# Nanobody variants against UDP-4-amino-4,6-dideoxy-N-acetyl-beta-L-altrosamine N-acetyltransferase

The starting design is a 126-residue nanobody (VHH) that lays CDR3 along a strand of its target, UDP-4-amino-4,6-dideoxy-N-acetyl-beta-L-altrosamine N-acetyltransferase, while CDR1 and CDR2 face nearby helices. All structures and binding effects are computed rather than measured.

Target: MVRRWRNHPEVRRWMYTDHEISVEEHKEFVENLKRDKRNFYYLVCSEGKLIGVIYLNKVDLHNRNAYFGIYANPEEKIHGAGLILERSAISLAFEVAGLHTLKLEVIEDNERATNFYKRMGFVEEGRLREFVFKDGRWKDVIVMGMINPASERAL

Starting design: QVQLVETGGGLVQPGGSLRLSCTASGFTFGISAMNWVRQAPGKGLEWLSGIIGNGGTSYYADSVKGRFTISRDNAKNTLYLQMNSLQPDDTAVYFCAKEKLTLTPSLIIVEPFGYWGQGTQVTVSS

In silico complex, binder last:
């Protein structure tokens, strides 16, 4: 199911890779998840429906930060799936895992995602110039971040 | 021990206004998305509105858009619902609700209304 979703054209459109994810790449991804405590993947279910996937990457428990991503279930259109996934990812990262900082990356021409994350409380923090080659040109990647408002501050 | 306590309900004439409050404890309020739902007599739950943890984005059901406003005060751990232009079919018990996450090694189960309070009665009649 997760492999089939990552290969869906709408999911692949916004990921960095241009190739379809093979069965072997998916199996390796799953095996690395079992062995790699820095990367966490969860299927998200709500009201008996599969909503999508949340993942945390490059988790650094010493500095309490991670990157995250979400992708919605492409096989069943669920109203508000992006919102459910984003809110659950923030709760997972900040409330459950106790992280201080969460980051994400968005390709520059994905204005819908950029605006969505800004509304959710993410702030643009940087721009990786010509970081990916996609759709016949080099594109920038926007880096956005959120700081856990409940984290203990040094005072 | 998540606790949610709704107040501010009452009897109001059609066209009137009420402001509901929900005080929260037992969890980190400022990162939790919060919702208002209601249950009219003999009816199921109806979702009305939601707001993200930092308060920057709010969502509304079509039935209340333009009449109801959700807000939060994270310093007071309090969620609000301003209800204007009330009509008799707004009569219901109103609840604030918190999303509940249940984790297994590979699955997150999200219950959008997994925690809720005892509710507050709103009655709209002449």
């Amino acid at each position: 199911m997760v492999r089939r979703w990552r290969n869906h054209p709408e999911v692949r459109r916004w990921m960095y890779t241009d190739h379809e994810i093979s069965v072997e790449e998916h199996k390796e991804f799953v095996e690395n998840l079992k062995r790699d405590k820095r990367n966490f993947y969860y299927l998200v279910c709500s009201e008996g429906k599969l909503i999508g996937v949340i993942y945390l990457n490059k988790v650094d428990l010493h500095n309490r930060n991670a990157y995250f991503g979400i992708y919605a279930n492409p096989e069943e259109k669920i109203h508000g799936a992006g919102l459910i996934l984003e809110r659950s990812a923030i709760s997972l990262a900040f409330e459950v895992a106790g992280l201080h900082t969460l980051k994400l990356e968005v390709i520059e021409d994905n204005e819908r995602a950029t605006n969505f994350y800004k509304r959710m409380g993410f702030v643009e923090e940087g721009r990786l110039r010509e970081f990916v080659f996609k759709d016949g040109r080099w594109k920038d990647v926007i880096v956005m971040g959120m700081i856990n408002p409940a984290s203990e501050r040094a005072l | 021990q998540v606790q949610l306590v709704e107040t501010g309900g009452g009897l109001v004439q059609p066209g009137g206004s009420l402001r509901l409050s929900c005080t929260a404890s037992g969890f980190t309020f400022g990162i939790s998305a919060m919702n208002w739902v209601r249950q009219a007599p003999g009816k199921g739950l109806e979702w009305l509105s939601g707001i993200i943890g930092n308060g920057g984005t709010s969502y509304y059901a079509d039935s209340v858009k333009g009449r109801f406003t959700i807000s939060r005060d994270n310093a007071k751990n309090t969620l609000y619902l301003q209800m204007n232009s009330l009509q008799p079919d707004d009569t219901a018990v109103y609840f604030c609700a918190k999303e509940k996450l249940t984790l297994t090694p590979s699955l997150i189960i999200v219950e959008p209304f997994g925690y809720w309070g005892q509710g507050t009665q709103v009655t709209v009649s002449s």

Numbering is sequential along each chain and follows no antibody scheme. Binder S106, I108 and V110 form backbone hydrogen bonds with the target strand at L43 and C45. Binder A33 and E99 meet target R87, the latter through a salt bridge, while binder I31 rests against target F94, E95 and P149.

## A33F

In CDR1, A33 touches R87 on a target helix. Modelled in complex with the target, the A33F variant appears to bind much more strongly than the starting design and becomes the current lead. F33 keeps that contact and also reaches target L83, while binder E99 now nestles against R87. The ring probably fills space that a methyl group leaves empty.

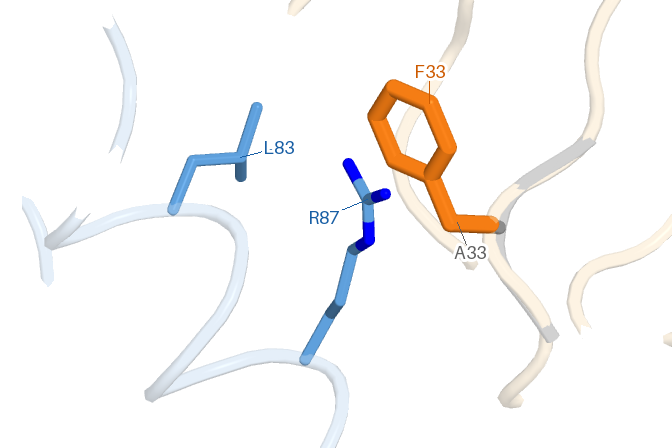
A33F beside target L83 and R87, with the old side chain in gray overlaid on the new pose, the new one in orange and target residues in blue. Only one of the repeated predictions is pictured each time, with dashes for its possible hydrogen bonds; some don't hold up in repeat predictions, and the text doesn't count them.

## Y59F

Y59 in CDR2 lies against target L83. Under Y59F, predicted affinity goes up, and the mutation is kept. F59 retains the contact and binder T57 settles against target R119, although CDR3 contacts with target L92 and E47 are lost. This nonpolar spot plausibly suits a ring with no hydroxyl to desolvate.

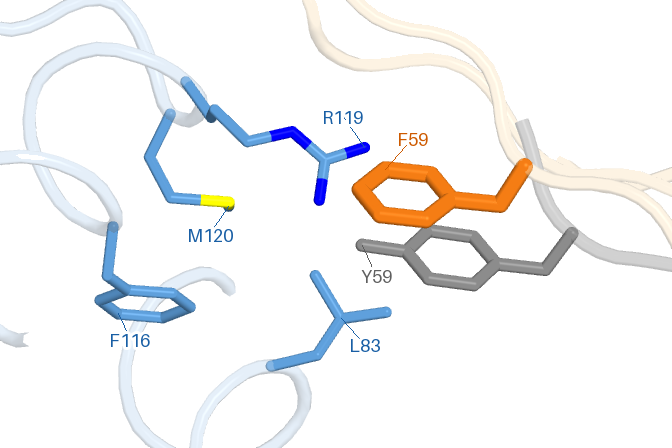
Y59F with target L83, F116, R119 and M120.

## G30A

G30 in CDR1 only grazes target P149. Following G30A, the complex shows essentially unchanged predicted binding, and the current lead stands. A30 remains at the margin, where an extra methyl probably buries little. Nearby, binder K98 loses its salt bridge to target E95 without evident net cost.

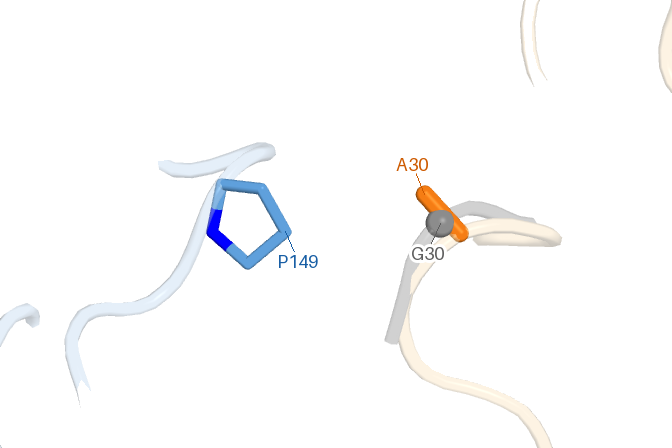
G30A beside target P149.

## F33A

Binder F33 spans target L83 and R87. Compared with the current lead, F33A is predicted to reduce affinity sharply, so phenylalanine stays. Alanine reaches only R87, supporting the inference that this position needs enough bulk to cover both residues.

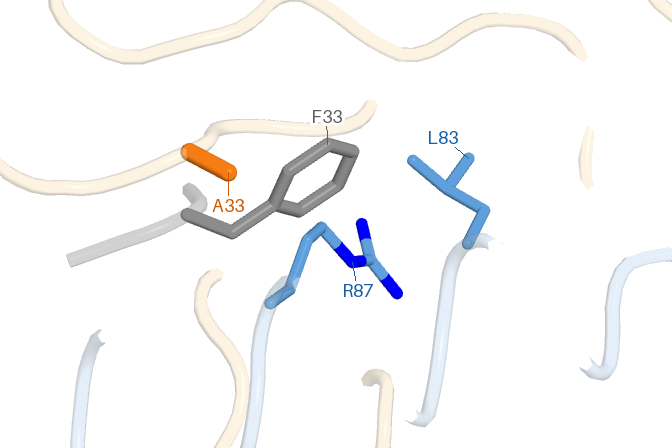
F33A with target L83 and R87.

## I52F

I52 in CDR2 rests on target M120. The modelled I52F variant seems a weaker binder and is set aside. F52 adds target L83 and F116 as partners, but binder T57 loses its hydrogen bond to the target R119 backbone, and binder L101 leaves target S88. The larger ring may displace its neighbours.

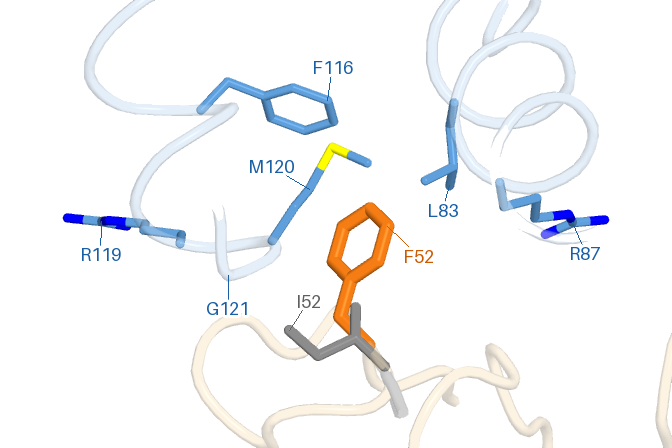
I52F among target L83, R87, F116 and M120.

## F27Y

F27 in CDR1 makes glancing contact with target E95. Under F27Y, computed affinity holds steady, and the mutation is not kept. Y27 is equally peripheral, and its hydroxyl apparently finds no useful partner.

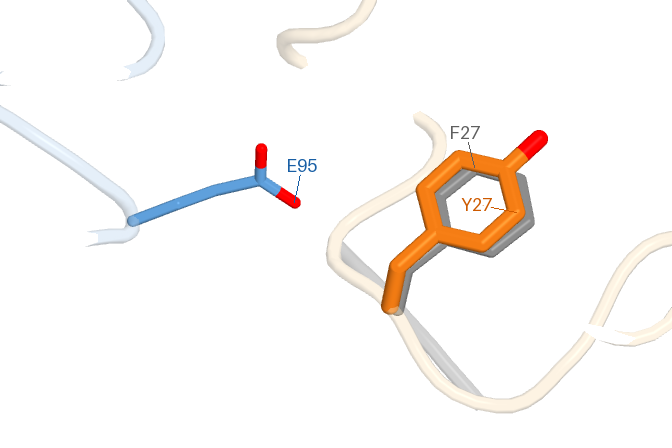
F27Y near target E95.

## I109L

I109 in CDR3 leans on target W14. Following I109L, modelled binding is about the same, leaving the current lead in place. L109 meets target C45 instead, probably exchanging one nonpolar contact for a comparable one.

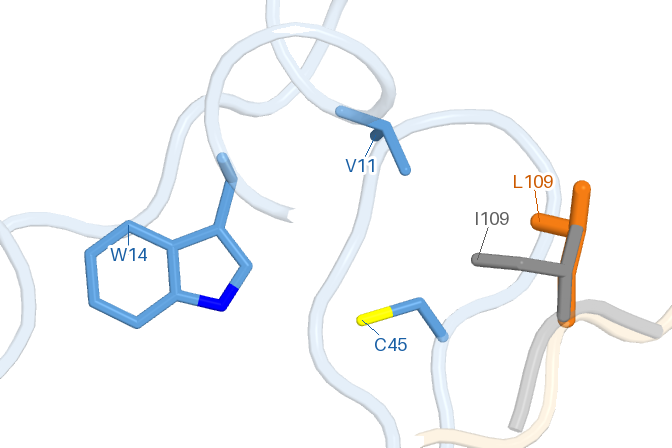
I109L with target V11, W14 and C45.

## S106Y

S106 in CDR3 pairs with target L43 through a backbone hydrogen bond. S106Y is predicted to preserve the affinity of the current lead and is not adopted. Y106 makes the same bond, suggesting that the main chain does the work here.

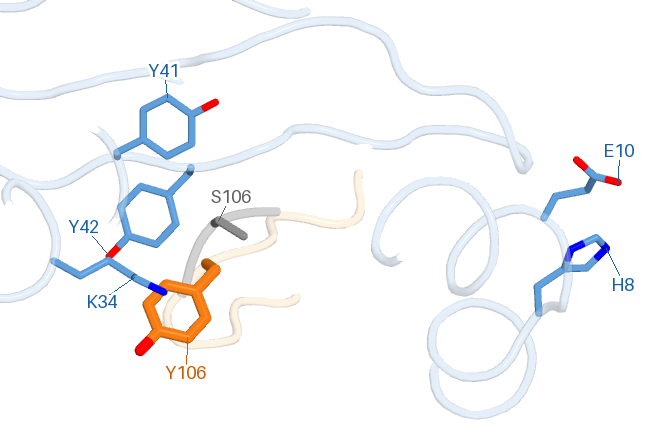
S106Y with target H8, E10, K34, Y41 and Y42.

## P105Y

P105 in CDR3 skims target E28, Y41 and Y42. In the model, the P105Y variant seems no different as a binder, so proline stays. Y105 only brushes target K34 and Y42, and the ring apparently finds no pocket.

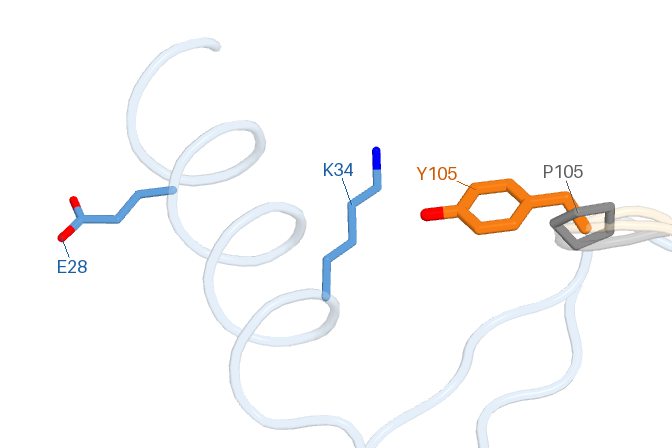
P105Y near target E28 and K34.

## I52Y

I52Y places a phenol ring where the binder's isoleucine meets target M120. Predicted affinity goes down steeply, and I52 is retained. Y52 contacts target L83 and M120, and binder N54 bonds to the target R119 backbone in place of binder T57. Both aromatics tried here fare poorly, which suggests crowding; burying a hydroxyl may add to tyrosine's penalty.

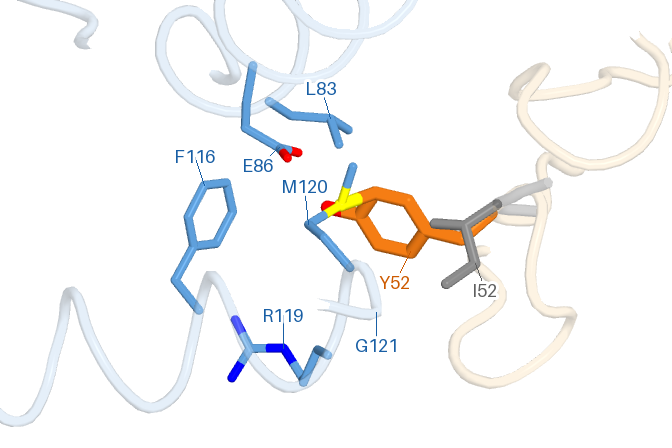
I52Y among target L83, E86, F116, R119 and M120.

## T102S

T102 in CDR3 sits against target I21. Following T102S, the complex shows similar computed binding, and the current lead is unchanged. Serine largely gives up the contact, implying that threonine's methyl contributes little.

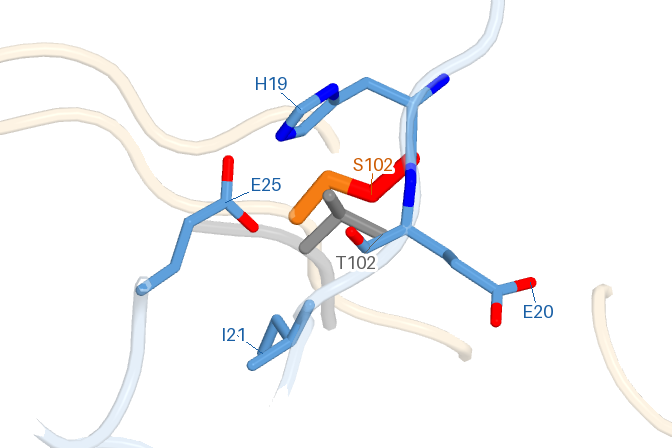
T102S with target H19, E20, I21 and E25.

## T57R

T57 in CDR2 lies against target R119 and hydrogen-bonds to its backbone. Relative to the current lead, T57R is predicted to reduce affinity and is dropped. R57 still touches R119 but loses the bond and brings two positive charges together, making repulsion a likely cause.

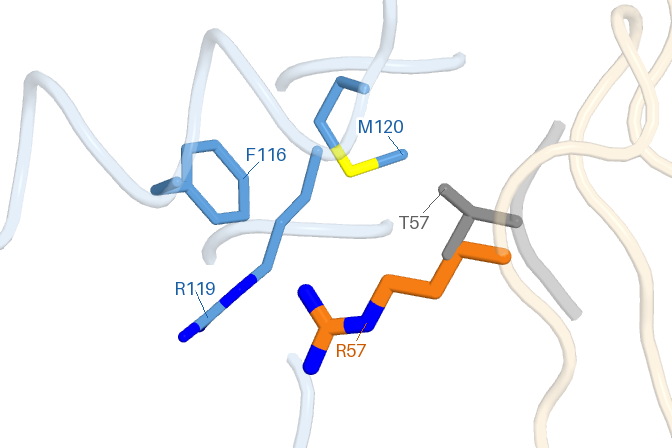
T57R beside target F116, R119 and M120.

## N54S, F59Q and T104Y

In CDR2, N54 grazes target G121 and F59 covers target L83; in CDR3, T104 lightly contacts target E10, I21 and Y42. The modelled variant combining N54S, F59Q and T104Y appears to bind more weakly, and none of the three is kept. S54 bonds to the target R119 backbone, and Y104 skims target W14 and Y42. Q59 scarcely reaches L83, which also loses contact with binder F33. Uncovering that leucine is a plausible cause, though no mutation is tested alone.

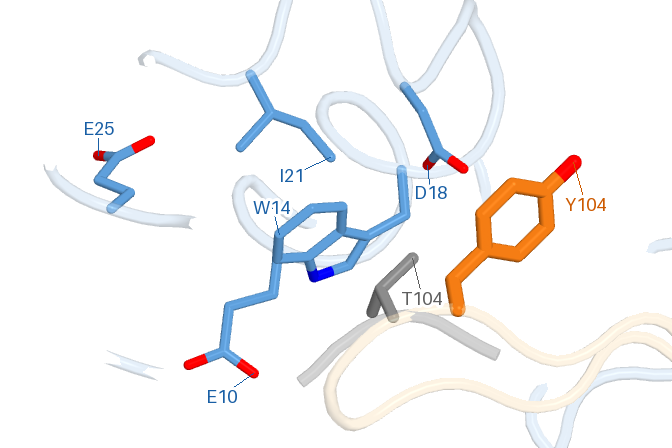
T104Y with target E10, W14, D18, I21 and E25.

## T28E

T28 in CDR1 makes a backbone hydrogen bond to target E95. Under T28E, expected affinity stays level, and threonine remains. E28 lies against target E95 and A150 without that bond. The contacts do not explain why neighbouring acids carry no apparent penalty.

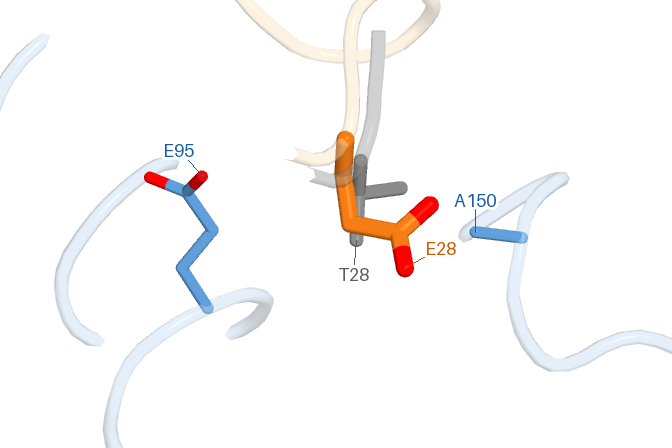
T28E beside target E95 and A150.

## G56N, L103V and S106G

G56 in CDR2 has no stable target contact. In CDR3, L103 touches target F29 and V96, and S106 pairs with target L43. Following G56N, L103V and S106G together, the complex shows improved predicted binding, and this variant becomes the current lead.

V103 sits among target Y42, L92 and V96, G106 keeps the backbone bond, and N56 brushes target R119. Binder P112 gains contact with target E47, while binder T57 loses its hold on R119. Valine may fit the nonpolar patch better, or glycine may relax the loop, but the gain cannot be assigned to one mutation.

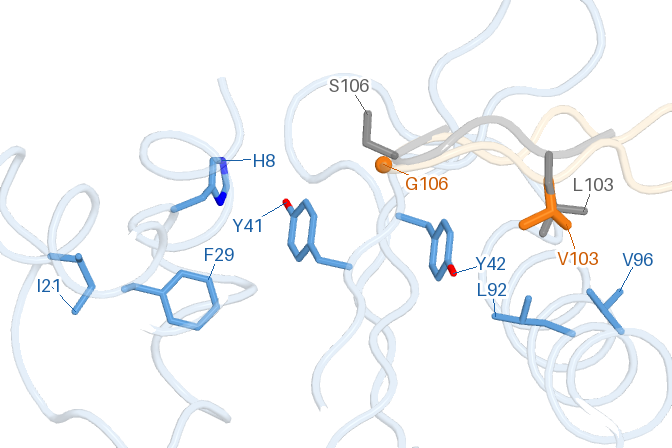
L103V and S106G with target F29, Y41, Y42, L92 and V96.

## T57F

Binder T57 now makes only marginal contact with target R119. T57F is predicted to preserve affinity relative to the current lead and is not carried forward. F57 lies against target F116 and R119, but binder F33 parts from target L83, so gains and losses may cancel. Tolerance of this ring suggests that arginine's difficulty here is charge rather than size.

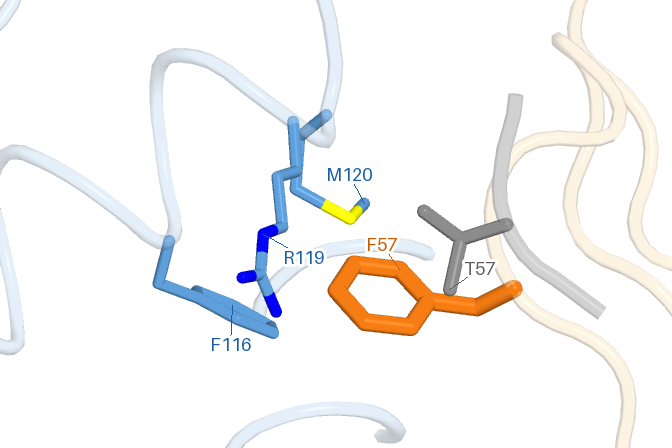
T57F beside target F116, R119 and M120.

## Final design

The best design overall carries A33F, G56N, Y59F, L103V and S106G. It is predicted to bind far better than the starting design, with a confidently modelled interface.

Final sequence: QVQLVETGGGLVQPGGSLRLSCTASGFTFGISFMNWVRQAPGKGLEWLSGIIGNGNTSFYADSVKGRFTISRDNAKNTLYLQMNSLQPDDTAVYFCAKEKLTVTPGLIIVEPFGYWGQGTQVTVSS

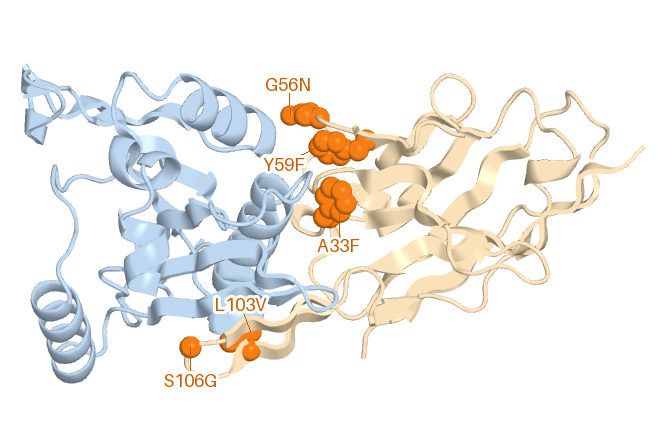
The whole final complex, with the target in pale blue, the binder in pale orange and side chains that differ from the start as orange spheres.

## What the target wants from a binder

The predictions favor nonpolar cover over the target's helical face at L83, R87 and M120. The clearest preference is for phenylalanine over alanine at binder position 33, joined by phenylalanine over tyrosine at 59 and a compact aliphatic side chain, isoleucine, at 52. Salt bridges from binder E99 to target R87 and from binder K98 to target E95 accompany this packing, as do the contacts of binder I31, although these positions are not varied.

Along the target strand, the favored design keeps backbone pairing through binder positions 106, 108 and 110. The bond at 106 persists with serine, tyrosine or glycine. Binder V103 occupies the nonpolar patch at target Y42, L92 and V96, and is favored as part of a set with N56 and G106.

The single mutations tried at binder positions 27, 28, 30, 102, 105 and 109 make little predicted difference. The models disfavor shrinking position 33 to alanine, placing an aromatic ring at 52, and putting a positive charge at 57 beside target R119.